# Mutating a nanobody against an HTH cro/C1-type domain protein

The target is an HTH cro/C1-type domain-containing protein from Bacteroidales.

Target sequence: MGHIEEVAARLKGLREALGLSVADVCAACGIEENKYTAYEQGTTGIPVSTAKRIAEAYGVEIMALLFGEEPKMNSYYITRKGSGETVERRDWYKYQSLAAGFSNRKMEPFLVTVQPNPTAEVHLSSHDGQEFNYVEQGVMELHIDGKIMTLNAGDTIMFDARRPHGMRSVGDKELKFVAVII

Starting nanobody, numbered sequentially along the chain: QVQLVESGGGLVQAGDSLRLSCAASGRTLSLYPMGWFRQALGKEREFVAVINRSGDSTYYTDSVKGRFTISRDNAKNTVYLQMNSLKPEDTAVYYCARSRHLRPRSNWRESDVKYWGQGTQVTVSS

Backbone model:
């Protein structure tokens, strides 16, 4: 069973354990029913922001939803270069958890890799909390609440994630940035 | 936006009964566990009771077990607290609460609550 299908099974299990319909979960989490149905069927991987909303609504650890086990390290957890756990992957981007094994995280650190595509449609999303980005490599075009800005390697931004936001990679190289989501 | 409005509080004598109601507005209330907290003068707000979304599982703080009964009517978006054999120690402002999470938990803390009501005063004289 692949990663997408394992997450789909866990989503279905959580919902059915509580006797909730798809409509119920979607109403509680602010998710379109057709998108949620695809996640539960295992035909589309769940975006990290959506997984966070669902995990918060159920009161479960996001890594338990994504990987099926609770993190157990409570003092420190080292992620070696290149070994971050992939939590979301598409043809043009990848999210890797940098602290999947650390218990009781109060923040979610990811390494995000995005292929150059300056003509891509920027898809906006929102979630509770705050997000901090540090651009390691490449050029990010960031859209927040109707504003468009460019971040180069070494630049950082902190923002209220409840505002609609999205980004695309507009440089010659892969965009790599650290995203900390709280 | 969820609004919770309590009613049914008042002044009663020890041994009396009261029934508190919590009317809710907003969507999806019937999807969440609901509960009651209380706060006596000069004390921290404390957990009283919780009921799961279907109404078939409840949990109570020890001091009210056997005297208080929480119930819900999802068709009316209403949660109730039937308080029997009231004692002066039950004197407090009682708050209706909606869970932050869809999953039920026993023995709530304030951090488990997303929305609070305005509170209703219950005073039990000796």
């Amino acid at each position: 069973m692949g990663h997408i299908e394992e997450v789909a099974a866990r989503l279905k299990g959580l919902r059915e354990a509580l006797g909730l319909s798809v409509a119920d979960v979607c109403a509680a989490c602010g998710i379109e029913e057709n998108k949620y149905t695809a996640y539960e069927q295992g035909t589309t991987g769940i975006p990290v922001s959506t997984a966070k909303r669902i995990a918060e609504a159920y009161g479960v650890e996001i890594m338990a939803l994504l990987f099926g086990e609770e993190p157990k390290m409570n003092s420190y957890y080292i992620t070696r270069k290149g070994s971050g756990e992939t939590v979301e992957r598409r043809d043009w981007y990848k999210y890797q958890s940098l602290a999947a094994g650390f218990s009781n995280r109060k923040m979610e650190p990811f390494l995000v890799t995005v292929q150059p595509n300056p003509t891509a449609e920027v898809h906006l999303s929102s979630h509770d909390g705050q997000e901090f980005n540090y651009v390691e490599q490449g050029v990010m075009e960031l859209h927040i609440d109707g504003k468009i800005m460019t971040l180069n390697a070494g630049d950082t931004i902190m923002f209220d994630a409840r505002r609609p936001h999205g980004m695309r990679s507009v440089g010659d190289k892969e965009l790599k940035f650290v995203a900390v989501i709280i | 936006q969820v609004q919770l409005v309590e009613s049914g509080g008042g002044l009663v004598q020890a041994g009396d009964s009261l029934r508190l109601s919590c009317a809710a507005s907003g969507r999806t209330l019937s999807l969440y566990p609901m509960g009651w907290f209380r706060q006596a003068l000069g004390k921290e707000r404390e957990f009283v009771a919780v009921i799961n979304r279907s109404g078939d599982s409840t949990y109570y703080t020890d001091s009210v077990k056997g005297r208080f009964t929480i119930s819900r009517d999802n068709a009316k978006n209403t949660v109730y607290l039937q308080m029997n054999s009231l004692k002066p120690e039950d004197t407090a402002v009682y708050y209706c609460a909606r869970s932050r999470h869809l999953r039920p938990r026993s023995n709530w803390r304030e951090s488990d609550v997303k929305y609070w009501g305005q509170g209703t005063q219950v005073t039990v004289s000796s």

All structures and outcomes here are computed, not measured: each effect comes from comparing predicted interfaces.

## CDR2 and CDR3

What does R53I+K114N, in CDR2 and CDR3, do to the starting nanobody?

Result: It underperforms in silico, so the start remains the incumbent, the best design so far. Neither is placed reliably on the target, leaving no contacts to explain the difference.

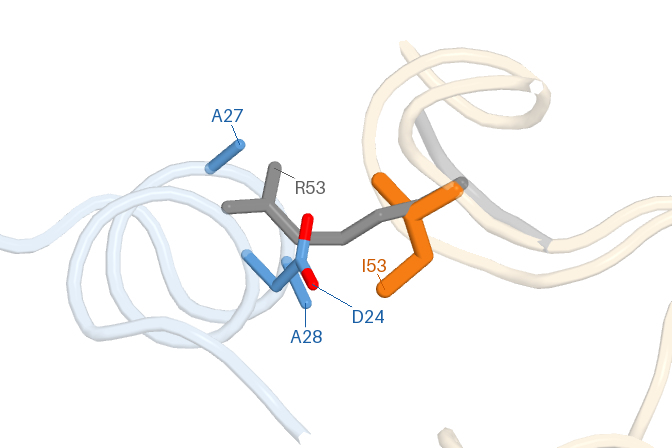
R53I near target Asp24, Ala27 and Ala28, with the old binder laid onto the new pose (old side chain gray, new orange, target residues blue). Throughout, dashed lines are the polar contacts of just the one model drawn; a bond that most other predictions lack is treated as absent in the text.

How does R53W+H101N, in the same loops, compare?

Result: It ranks worse and is dropped. The binding mode is still uncertain, so neither mutation can be singled out.

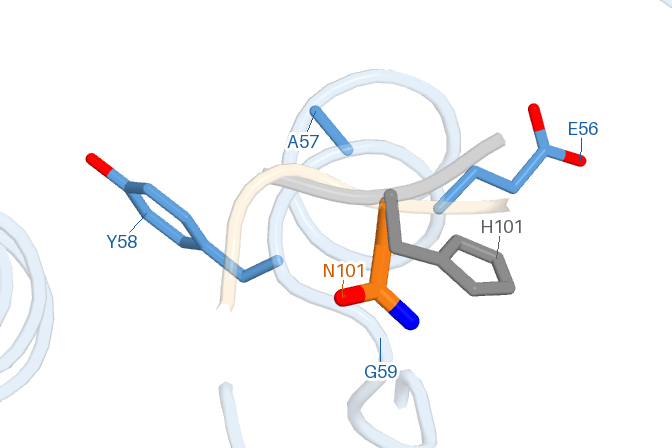
H101N with target Glu56, Ala57, Tyr58 and Gly59.

What about R53H in CDR2 together with R103I+W108F in CDR3?

Result: The modelled interface improves, and this becomes the incumbent. A defined pose emerges. Binder His53 hydrogen-bonds to the backbone of target Leu18 and rests against target Leu20. Binder Ile103 lies against target Leu18 and Tyr58, forming a backbone-to-backbone hydrogen bond with the latter, while binder Phe108 makes no lasting contact. This greasy patch plausibly suits isoleucine better than charged arginine, though the round isolates no single mutation.

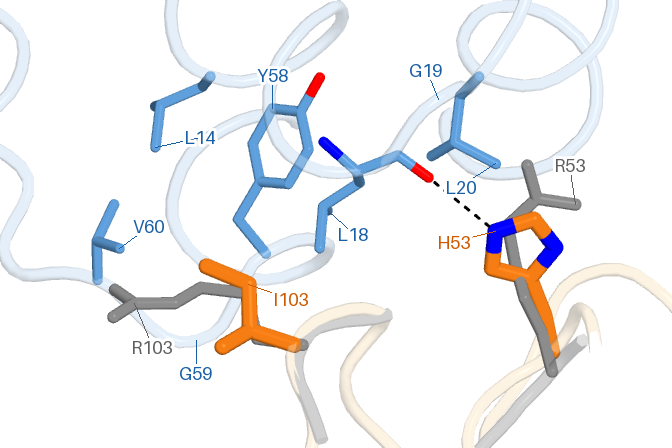
R103I and R53H with target Leu18, Leu20, Tyr58 and nearby residues.

## CDR1 and its neighboring loops

What follows from Y32F+R100I, in CDR1 and CDR3?

Result: Predicted binding is far weaker, and the incumbent stays. Binder Tyr32 and Arg100 only graze target Ala28 and Ala57, respectively, yet removing the hydroxyl and the charge leaves the pose uncertain. Such light contacts do not explain the loss.

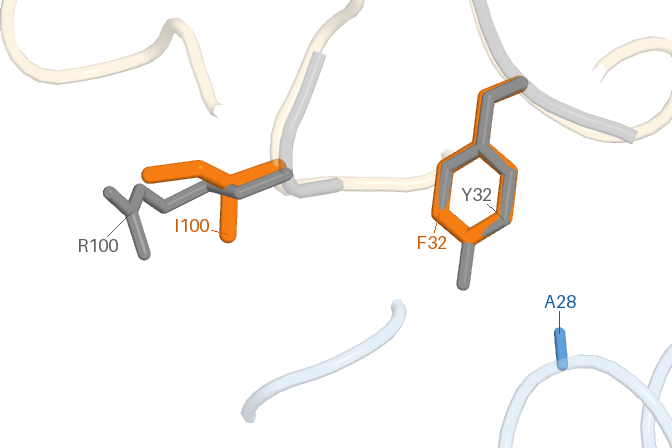
R100I and Y32F with target Ala28.

How does the nanobody respond to H53Y+L102D, in CDR2 and CDR3?

Result: It ranks far worse, and both mutations are discarded. No reliable pose remains. In the incumbent, binder Leu102 nestles against target Ala28, Ala57 and Tyr58, its backbone hydrogen-bonded to that of Ala57. Burying aspartate there is probably costly, and tyrosine may not reproduce binder His53's hydrogen bond.

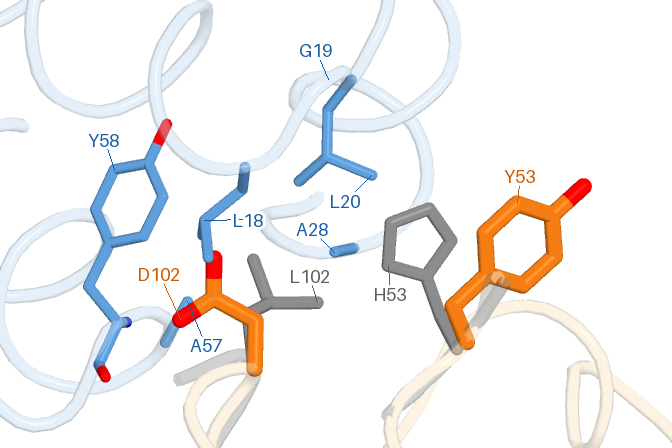
L102D and H53Y, laid onto the earlier design's pose, with target Leu18, Leu20, Ala28, Ala57 and Tyr58.

What happens with L31D+P104I+R105L, spanning CDR1 and CDR3?

Result: The modelled interface deteriorates sharply, so the incumbent holds. The pose again becomes uncertain. Binder Leu31 lies against target Asp24, which could repel an aspartate. Binder Pro104 merely brushes target Leu18, but binder Arg105 donates a hydrogen bond to the backbone of target Gly59, which a leucine side chain cannot do.

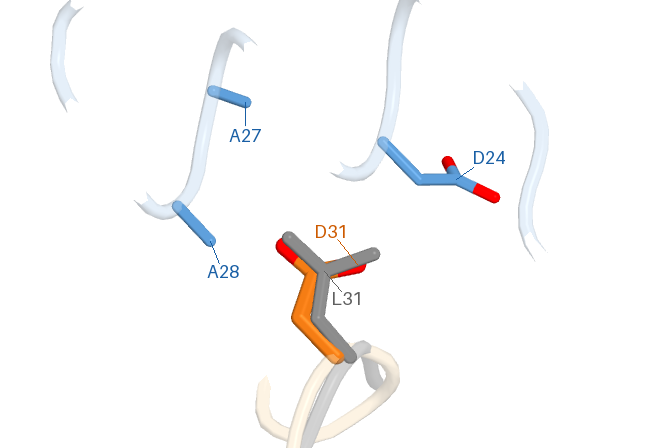
L31D, laid onto the earlier design's pose, with target Asp24, Ala27 and Ala28.

How does L31P+Y32W, entirely within CDR1, fare?

Result: It outperforms the incumbent in silico and replaces it. Binder Pro31 keeps the contact with target Asp24, and binder Trp32 presses against target Ala28, which tyrosine only grazed. The larger ring may cover this small helix residue better. Binder His53 also gains a hydrogen bond to the backbone of target Gly19.

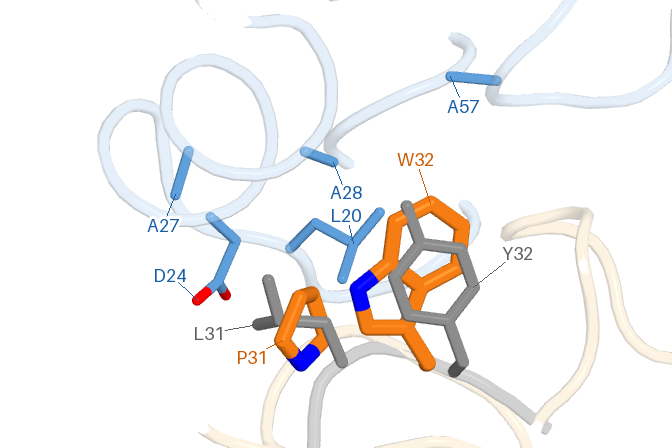
L31P and Y32W with target Leu20, Asp24, Ala27, Ala28 and Ala57.

## Along CDR3

What is the effect of P104L+R109E?

Result: The design ranks better, and both mutations carry forward. Binder position 104 loses its faint touch on target Leu18, and position 109 has no stable contact before or after. The contacts offer no explanation for the gain.

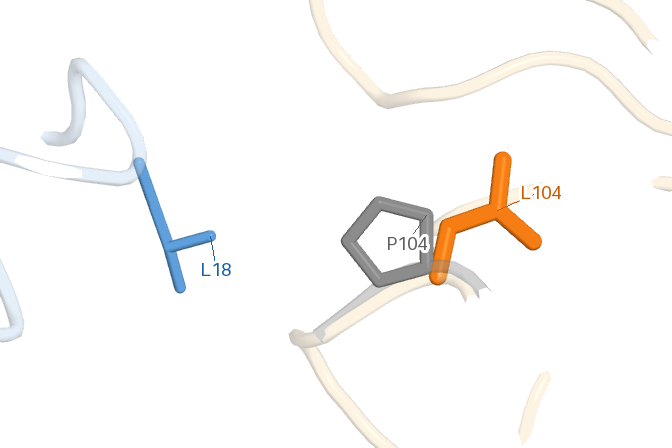
P104L with target Leu18.

What does I103L do on its own?

Result: Predicted binding is weaker, so isoleucine stays. Binder Leu103 still meets target Leu18 and Tyr58 and keeps the backbone hydrogen bond. With the contacts unchanged, the difference may lie in shape: isoleucine branches closer to the backbone, which favors an extended chain.

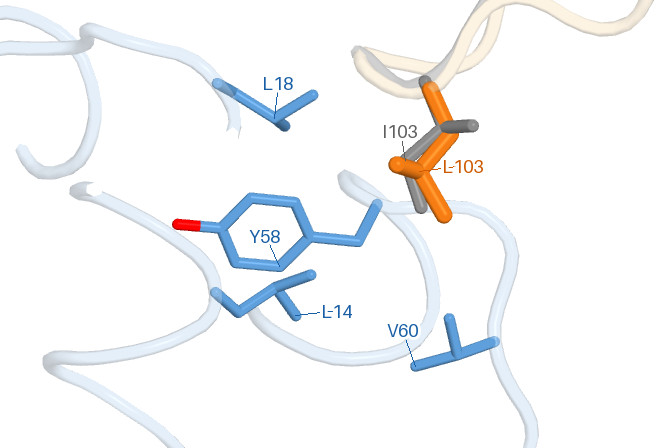
I103L with target Leu14, Leu18, Tyr58 and Val60.

## CDR1 and the helix around target Asp24

How does S30R+P31L, which returns leucine to position 31, compare?

Result: It is expected to be a stronger binder and becomes the incumbent. Binder Ser30 hardly reaches target Asp24, whereas the long, positive Arg30 forms a salt bridge with it, a likely contributor. Binder Leu31 lies against Asp24 as proline did. Binder His53 and Leu102 both leave target Leu20, and His53 settles against target Leu18.

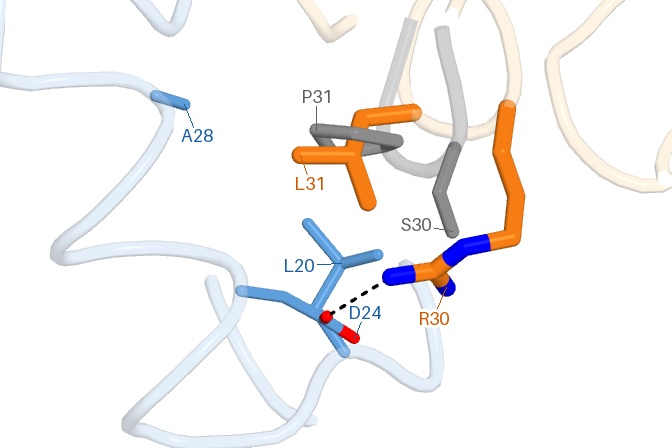
P31L and S30R with target Leu20, Asp24 and Ala28.

What about L29S, next door in CDR1?

Result: The modelled interface improves, and the mutation is kept. Neither leucine nor serine holds a contact with the target here, but binder Thr28 now meets target Ala27, and binder Trp32 reaches target Ala57. The smaller residue may let the loop settle differently.

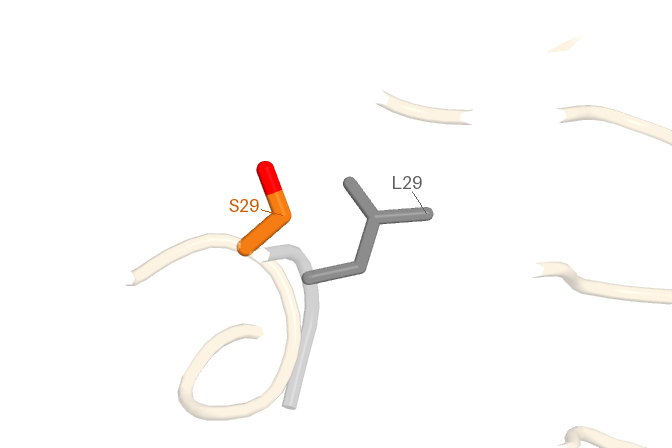
L29S, with no target residue close enough to be drawn.

## The surface around target Leu18 and Tyr58

How does I103F, in CDR3, fare?

Result: It underperforms by a wide margin in silico and is rejected. Binder Phe103 adds contacts with target Leu14 and Ala17 to those with Leu18 and Tyr58, but the backbone hydrogen bond to Tyr58 disappears. The bulky ring may push the two backbones apart.

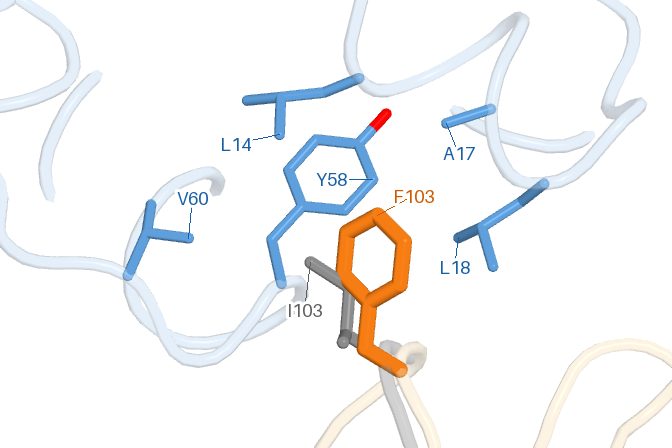
I103F with target Leu14, Ala17, Leu18, Tyr58 and Val60.

What comes of W32L+H53M, in CDR1 and CDR2?

Result: This is expected to be a much weaker binder, and the incumbent stays. Its pose is unreliable. Leucine offers less surface than binder Trp32 lays over target Ala28 and Ala57, and methionine cannot replace binder His53's hydrogen bond to the backbone of target Leu18. Either could be responsible.

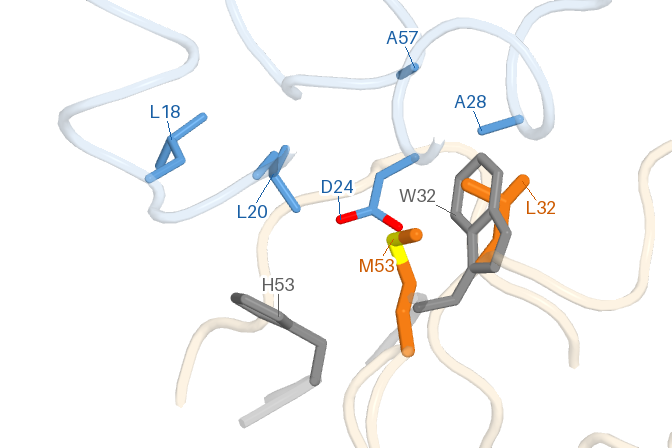
H53M and W32L with target Leu18, Leu20, Asp24, Ala28 and Ala57.

What does I103G do to CDR3?

Result: The design ranks far worse and is set aside. Binder Gly103 scarcely meets target Leu18 and loses both the packing and the backbone hydrogen bond with target Tyr58, although binder His53 regains target Leu20. Glycine presumably leaves the patch uncovered and the loop looser.

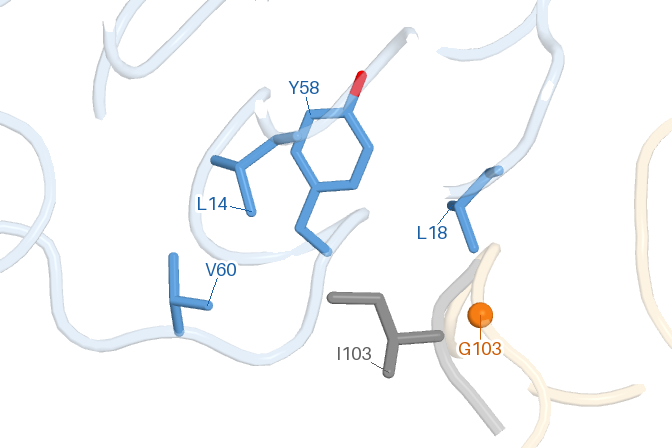
I103G with target Leu14, Leu18, Tyr58 and Val60.

How do the conservative swaps T28S+L102I+R105K, in CDR1 and CDR3, compare?

Result: The modelled interface deteriorates, so none is kept. Binder Ser28 lacks threonine's methyl group and loses target Ala27. Binder Ile102 retains target Ala57, Tyr58 and the backbone bond but trades target Ala28 for Leu20. Binder Lys105 only skims target Gly59, without arginine's hydrogen bond. These losses may add up.

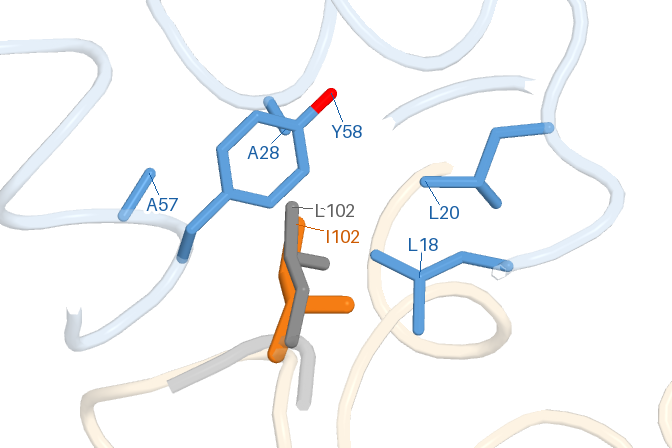
L102I with target Leu18, Leu20, Ala28, Ala57 and Tyr58.

What happens with H101I+I103M in CDR3?

Result: Predicted binding is much weaker, and the incumbent stands. Binder Ile101 still lies against target Tyr58 and Gly59 but cannot make histidine's hydrogen bond to the backbone of target Glu56. Binder Met103 keeps target Leu18 and Tyr58 but loses its backbone bond. Binder His53 and Leu102 pick up target Leu20, and Leu102 leaves target Ala28. Similar packing apparently cannot compensate for the missing hydrogen bonds.

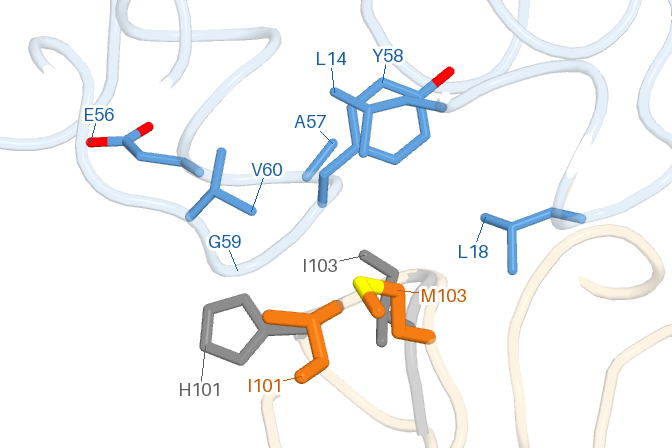
H101I and I103M with target Leu18, Glu56, Tyr58, Gly59 and nearby residues.

## What this target wants

The best design is the incumbent from the L29S round. It carries L29S+S30R+Y32W+R53H+R103I+P104L+W108F+R109E, ranks far better than the start and has a confidently predicted interface.

Its sequence: QVQLVESGGGLVQAGDSLRLSCAASGRTSRLWPMGWFRQALGKEREFVAVINHSGDSTYYTDSVKGRFTISRDNAKNTVYLQMNSLKPEDTAVYYCARSRHLILRSNFEESDVKYWGQGTQVTVSS

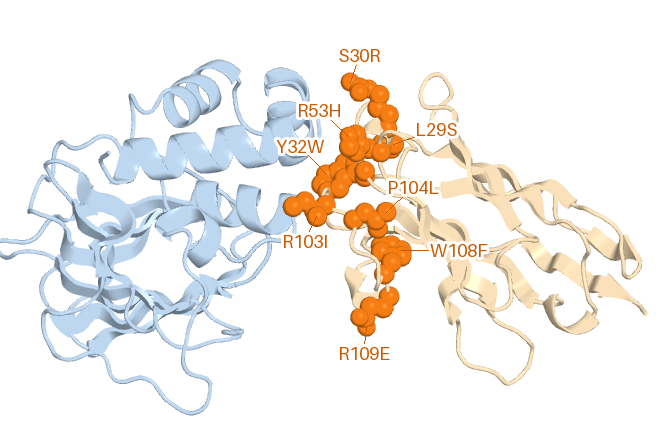
The whole final complex, with the target pale blue, the binder pale orange and side chains that differ from the start as orange spheres.

The predictions favor a nonpolar center held by hydrogen bonds to the target's backbone. Binder Leu102 and Ile103 cover target Leu18, Ala28, Ala57 and Tyr58 while pairing their backbones with Ala57 and Tyr58. Position 103 is the best tested: isoleucine beats leucine and far outranks phenylalanine and glycine.

Around that center, the favored side chains are hydrogen-bond donors, with binder His53, His101 and Arg105 reaching the backbones of target Leu18, Glu56 and Gly59, respectively. In CDR1, the models favor Arg30 opposite target Asp24, Leu31 against target Asp24 and Ala28, a broad Trp32 over target Ala28 and Ala57, and Thr28 against target Ala27. Serine outranks leucine at binder position 29 without a steady contact of its own.

The predictions argue against much larger or smaller side chains at binder position 103. On the weaker evidence of combined mutations, they also disfavor acidic residues at binder positions 31 and 102, and nonpolar replacements for His53, His101 and Arg105.